Designing a minibinder against a Caldilineaceae cupredoxin domain

The target is a cupredoxin domain-containing protein from Caldilineaceae.

Target sequence: MMRALWCVAALALLLTGCSDSPGALTVAMKDMHFRQGEVHVRAGQQVTLRVVNEDGYAHAFDIDAFAIHRPLVAHETAEIIFTPEAAGQYTFYCGSPGHVAAGMTGLLIVEE

Starting minibinder sequence: QPLTPDEKELARVLKKLGFDGLHNYLVRQMRKNPGKSAEDYFEFLKVMPGMSEAKARRAKKVIKKILQ

All structures and outcomes described here are computed predictions, and none has been checked by experiment.

Q: What happens when the starting binder, our first parent, takes p.Phe19Trp, p.Arg28Glu and p.Phe44Met? Its Phe19 rests against target Tyr57, its Arg28 hydrogen bonds to the backbone of target Asp31, and its Phe44 touches target Met32.

A: The variant ranks far lower, and it cannot be placed reliably on the target. A glutamate near the target's acidic Asp31 may be repelled, though either of the other changes could also be responsible.

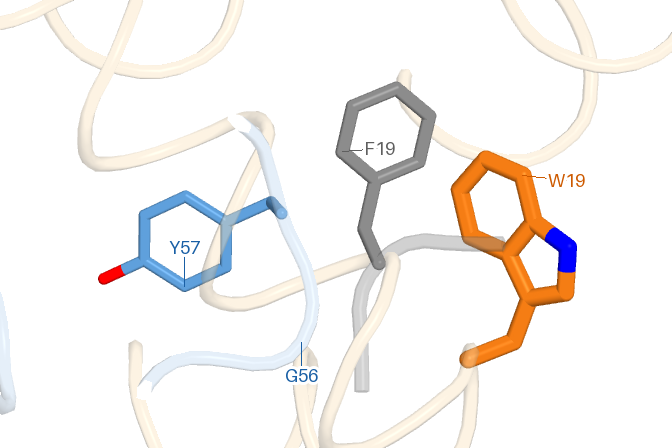
The p.Phe19Trp change laid onto the parent's pose near target Gly56 and Tyr57, with the old side chain gray, the new one orange and target residues blue. Here and below, any dashes link polar atoms that lie close in one sampled model; the text follows the consensus of the predictions, so the two can differ.

Q: How do p.Asn24Lys, p.Met48Phe and p.Pro49Phe fare together? Binder Asn24, in helix 2, hydrogen bonds to target Asp31. In helix 3, Met48 lies against target Tyr57 and Pro49 against target Pro97.

A: Predicted affinity decreases. The new Phe49 reaches target Met32 and Tyr57, while Phe48 touches target Gly98 and bonds through its backbone to target His99. Binder Arg28 gains a salt bridge to target Asp31, but Lys24 loses the asparagine's bond and sits near the target's similarly charged Lys30. Binder Phe19, Tyr25 and Phe44 also give up some packing, so the losses may simply outweigh the gains.

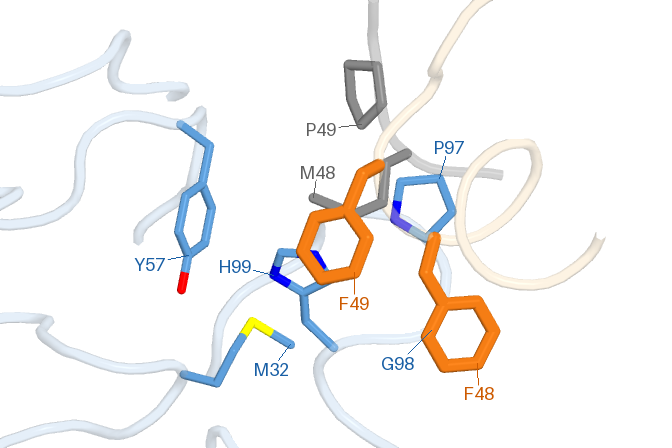
The p.Met48Phe and p.Pro49Phe changes with target Met32, Tyr57, Pro97, Gly98 and His99.

Q: What about p.Phe19Leu, p.Asn24Val and p.Arg28Ser? These replace the binder's loop ring on target Tyr57 and both helix 2 residues that hydrogen bond to target Asp31.

A: This combination is predicted to diminish binding sharply, and no dependable pose emerges. Valine's side chain cannot hydrogen bond and serine lacks arginine's reach, so a lost hold on target Asp31 is a plausible cause.

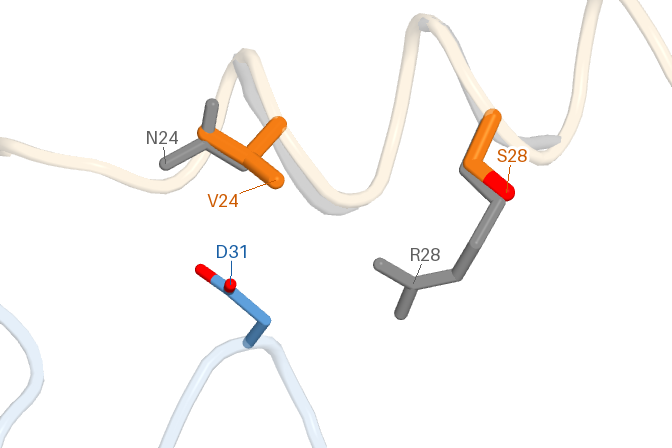
The p.Asn24Val and p.Arg28Ser changes overlaid on the parent's pose beside target Asp31.

Q: What do p.Asp20Tyr and p.Asn24Phe do? Binder Asp20, in a loop, makes a backbone-to-backbone hydrogen bond with target Gly56, and binder Asn24 both touches and bonds to target Asp31.

A: Predicted affinity decreases steeply, leaving the binder's position uncertain. A backbone bond needs no particular side chain, but tyrosine could reshape the loop that presents it. Phenylalanine, meanwhile, offers a carboxylate no polar partner.

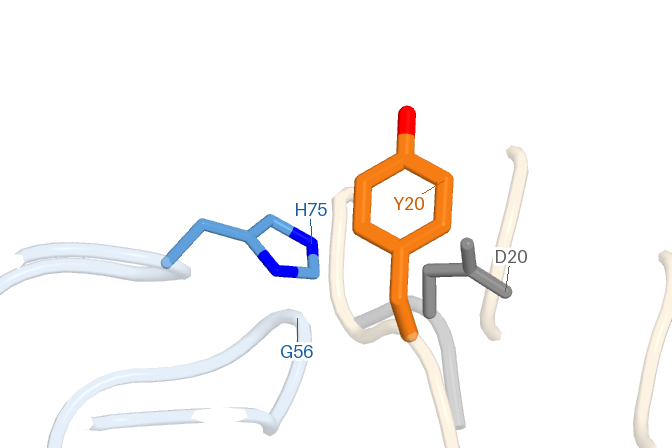
The p.Asp20Tyr change on the parent's pose, with target Gly56 and His75.

Q: Binder Phe19 and Met48 both lean on target Tyr57. What follows from p.Phe19Leu and p.Met48Ile?

A: The pair is expected to reduce affinity greatly, and there is no trustworthy complex to inspect. Both replacements are still hydrophobic, which suggests that shape matters here too: leucine lacks a flat ring, and isoleucine is shorter and less flexible than methionine.

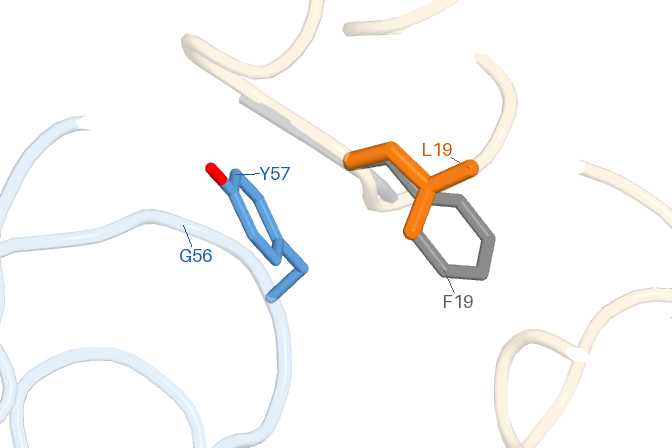
The p.Phe19Leu change near target Gly56 and Tyr57.

Q: How does helix 2 respond to p.Leu22Asn and p.Arg28Val? Binder Leu22 sits against target Tyr57, and binder Arg28 bonds to the backbone of target Asp31.

A: This variant ranks far below the parent and finds no convincing placement. Asparagine is probably a poorer partner than leucine for the aromatic ring, and valine cannot supply arginine's hydrogen bond. The two effects cannot be separated.

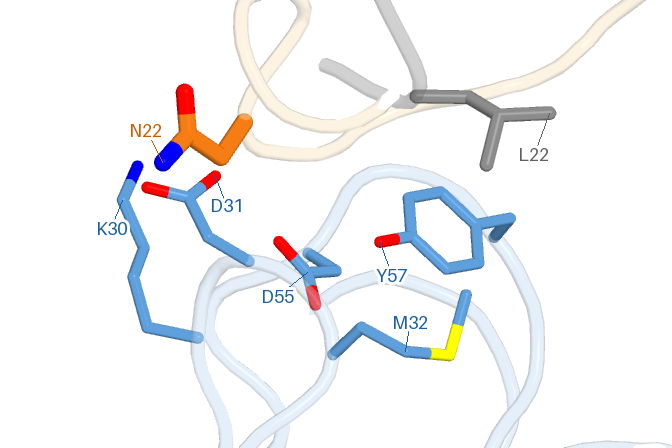
The p.Leu22Asn change laid onto the parent's pose, with target Asp31, Met32, Asp55 and Tyr57.

Q: What is the effect of p.Tyr25His with p.Ser52Pro? Binder Tyr25, in helix 2, touches target Met32 and Ala102, while binder Ser52 lies in a loop with no lasting target contact.

A: Predicted affinity decreases. His25 still meets target Met32 but no longer reaches Ala102, so the smaller, more polar ring may cover this patch less well. Pro52 stays off the target, although it could alter its own loop.

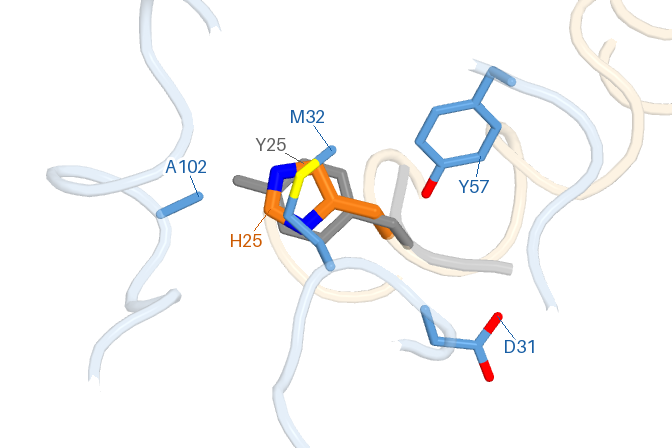
The p.Tyr25His change among target Asp31, Met32, Tyr57 and Ala102.

Q: Where do p.Gly21Asn, p.Val47Gln and p.Met48Asp leave the design? Binder Gly21, in a loop, only grazes target Asp31 and Tyr57. Binder Val47 and Met48 rest on target Pro97 and Tyr57, respectively.

A: It ranks lower, despite new hydrogen bonds. Asn21 bonds to target Asp55 and the Gly56 backbone, Asp48 bonds to the backbone of target Ala58, and Gln47 stays on target Pro97. However, packing is lost at binder positions 24, 48 and 49. Polar groups must shed water to pair up, so the added bonds may not repay that loss.

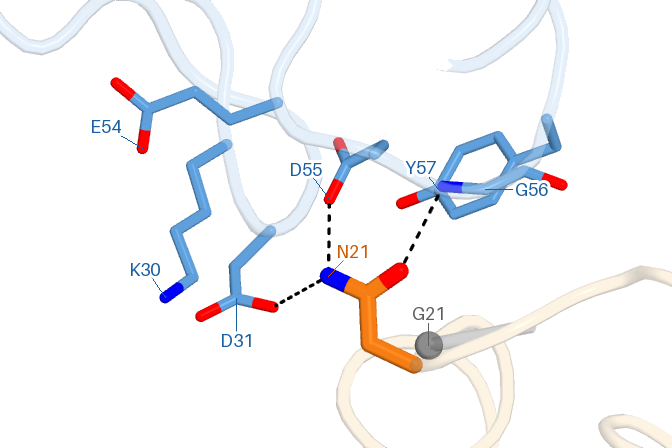
The p.Gly21Asn change with target Asp31, Asp55, Gly56 and Tyr57.

Q: What comes of p.Asp6Ala, p.Phe44Lys and p.Lys46Ile? Of these binder residues, only Phe44 in helix 3 consistently touches the target, at Met32.

A: The changes are predicted to diminish binding. None of the new residues holds a target contact. Losing the ring on target Met32 with nothing to compensate may explain this, though effects on the binder's fold are also possible.

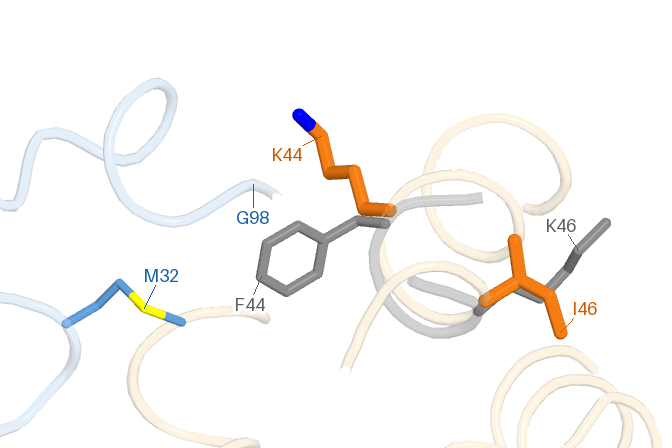
The p.Phe44Lys and p.Lys46Ile changes, with target Met32 and Gly98.

Q: Suppose the binder takes p.Phe19Tyr, p.Leu22Asn and p.Met48Lys, all at positions that press against target Tyr57. What then?

A: Predicted affinity decreases by a wide margin, and the pose is unresolved. Every replacement is more polar than the original, so the likely cost is a less hydrophobic cradle for the target's ring.

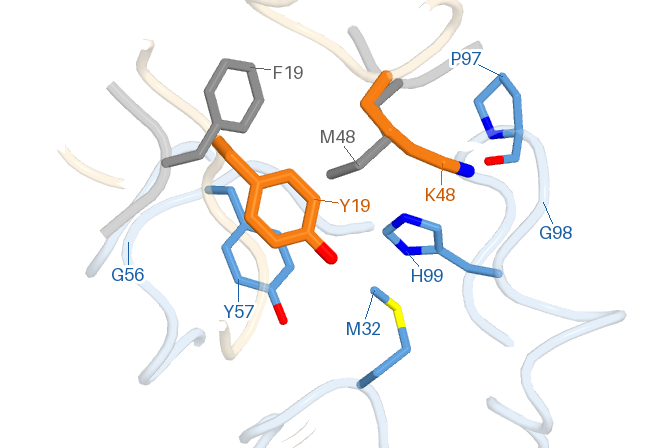
The p.Met48Lys and p.Phe19Tyr changes on the parent's pose, with target Met32, Tyr57, Pro97 and His99.

Q: How does a variant with p.Asn24Arg, p.Gln29Met and p.Pro49Phe compare? Binder Asn24 bonds to target Asp31, binder Gln29 in helix 2 has no regular target contact, and binder Pro49 touches target Pro97.

A: It ranks far higher and becomes the parent, carrying all three changes forward. Phe49 nestles against target Met32, Tyr57 and His99. Binder Met48 moves from target Tyr57 to Gly98, and its backbone bonds to target His99, while binder Phe44 and Val47 lose their packing. Arg24 only brushes target Lys30 and Asp31, and Met29 stays clear.

The broad phenylalanine ring looks like the main contributor, but no variant isolates it. It also appeared in the lower-ranking variant with Lys24 and Phe48, so its company seems to matter.

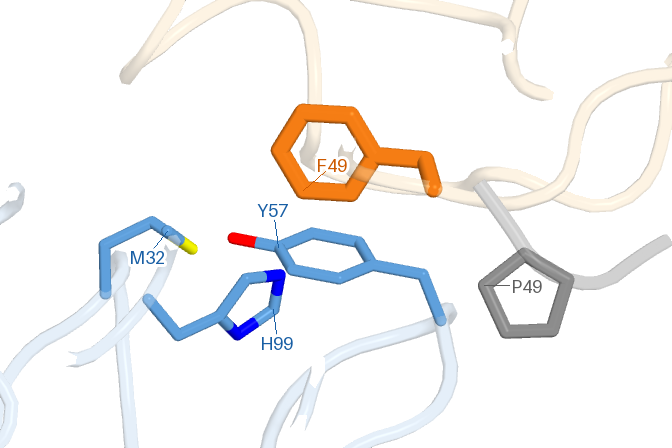
The p.Pro49Phe change with target Met32, Tyr57 and His99, the old binder laid onto the new pose.

Q: What do p.Lys8Gln and p.Glu43Lys do to this parent? Neither binder Lys8, in helix 1, nor Glu43, in helix 3, keeps in contact with the target.

A: Predicted affinity is essentially unchanged, and the parent is kept. The replacements also stay off the target, which probably explains why their altered charges matter little.

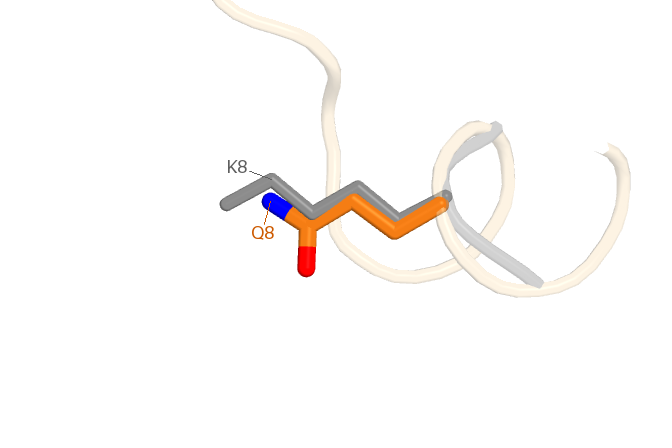
The p.Lys8Gln change, with no target residue close enough to draw.

Q: And p.Leu22Val with p.Phe49Asn? Binder Leu22 contacts target Tyr57, and binder Phe49 spans target Met32, Tyr57 and His99.

A: Together they are expected to reduce affinity severely, with no reliable pose remaining. Valine has less reach than leucine, and a small amide cannot cover the same surface as a phenyl ring. Both changes plausibly loosen the packing around target Tyr57.

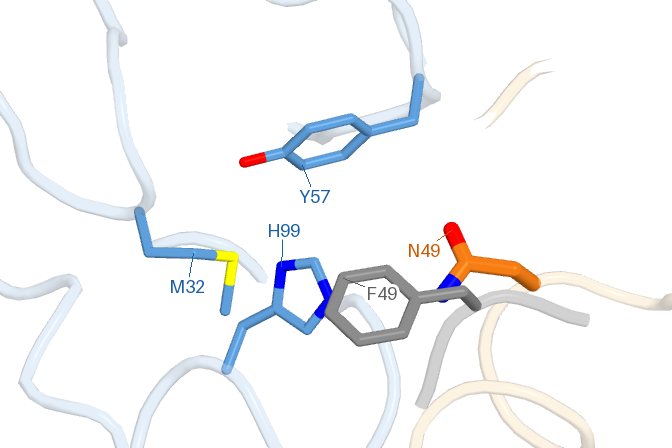
The p.Phe49Asn change overlaid on the parent's pose beside target Met32, Tyr57 and His99.

Q: What results from p.Asp6Ala, p.Lys46Ile and p.Leu67Lys? The original residues lie in binder helices 1, 3 and 4, all without a persistent target contact.

A: The variant ranks far lower. The new residues do not engage the target either, so contacts do not explain the result. A disturbance of the binder's own helix packing is one possibility.

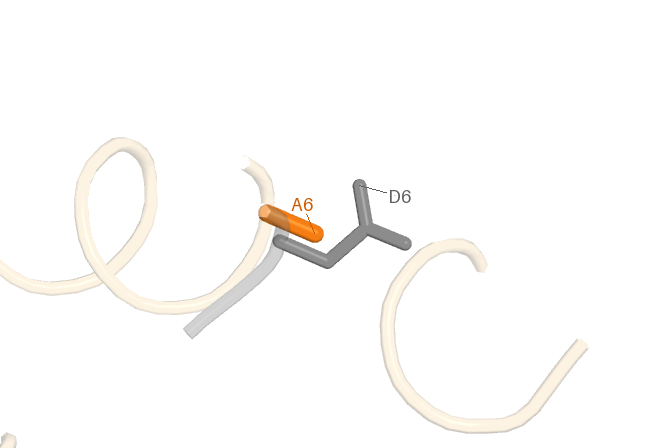
The p.Asp6Ala change, with no target residue within drawing range.

Q: How do p.Phe19Ser and p.Arg28Gln play out? In this parent, Phe19 only skims target Gly56 and Tyr57, while Arg28 forms a salt bridge with target Asp31 and bonds to its backbone.

A: Predicted affinity decreases greatly, and the binder has no well-defined place on the target. Neutral glutamine cannot keep the salt bridge. Binder Phe19 may also support the fold in a way that serine cannot.

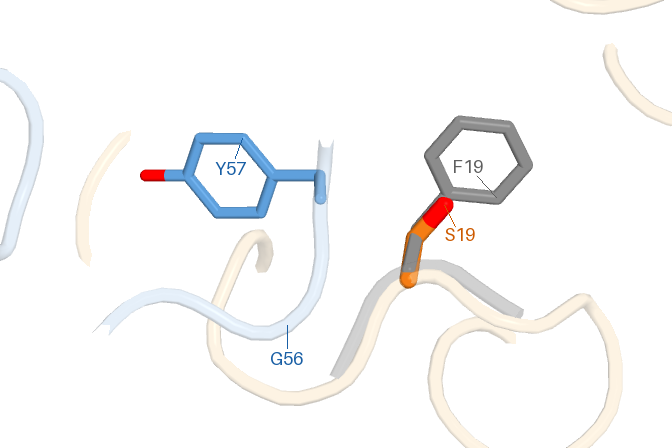
The p.Phe19Ser change on the parent's pose near target Gly56 and Tyr57.

Q: What happens with p.Asp6Ala and p.Phe44Met? In this parent, neither Asp6 in helix 1 nor Phe44 in helix 3 touches the target consistently.

A: The pair is predicted to boost binding, and both changes are kept. Neither new residue makes a lasting target contact, so the interface offers no direct explanation. Each change also appeared in lower-ranking combinations, which suggests an indirect effect that depends on the rest of the sequence.

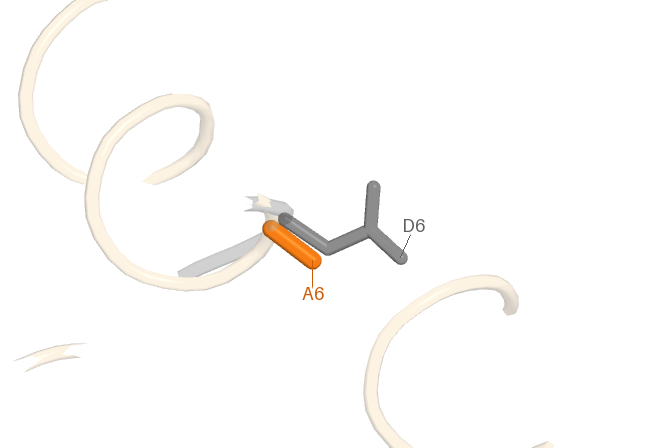
The p.Asp6Ala change, too far from the target for any of its residues to appear.

The best design overall carries p.Asp6Ala, p.Asn24Arg, p.Gln29Met, p.Phe44Met and p.Pro49Phe. It ranks far higher than the start, and its interface is predicted with confidence.

Final sequence: QPLTPAEKELARVLKKLGFDGLHRYLVRMMRKNPGKSAEDYFEMLKVMFGMSEAKARRAKKVIKKILQ

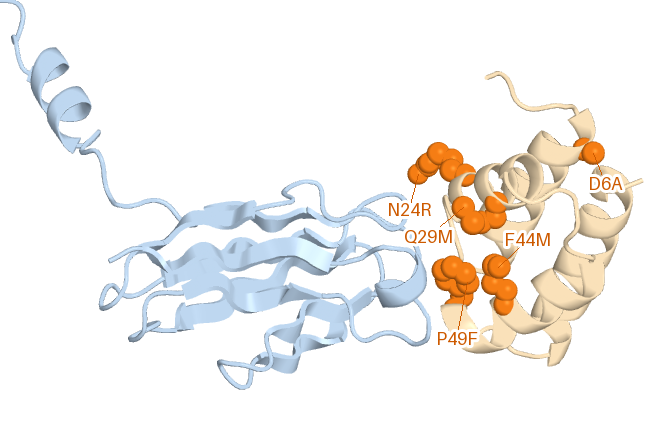
The whole final complex, with the target pale blue, the binder pale orange and side chains that differ from the start as orange spheres.

Against this target, the predictions favor hydrophobic cover for the loop residues Met32, Tyr57 and His99. An aromatic ring at binder position 49 touches all three, supported by binder Leu22 on Tyr57 and binder Tyr25 on Met32. A flexible methionine at binder position 48 lies along target Gly98 and His99 and bonds to the latter through its backbone.

They also favor long, positive side chains facing target Asp31. In the final design, binder Arg24 forms a salt bridge with it despite the nearby target Lys30, and binder Arg28 bonds to its backbone. The binder's loop at Asp20 adds a backbone bond to target Gly56.

What the predictions disfavor comes from combined changes, so it is less certain for any one position. Avoid smaller or more polar residues at binder positions 22, 25 and 49, charged ones at 48, hydrophobic ones at 24, and the loss of Phe19 or Arg28. Extra hydrogen bonds are not expected to make up for lost packing, and a position away from the interface is not automatically safe to change.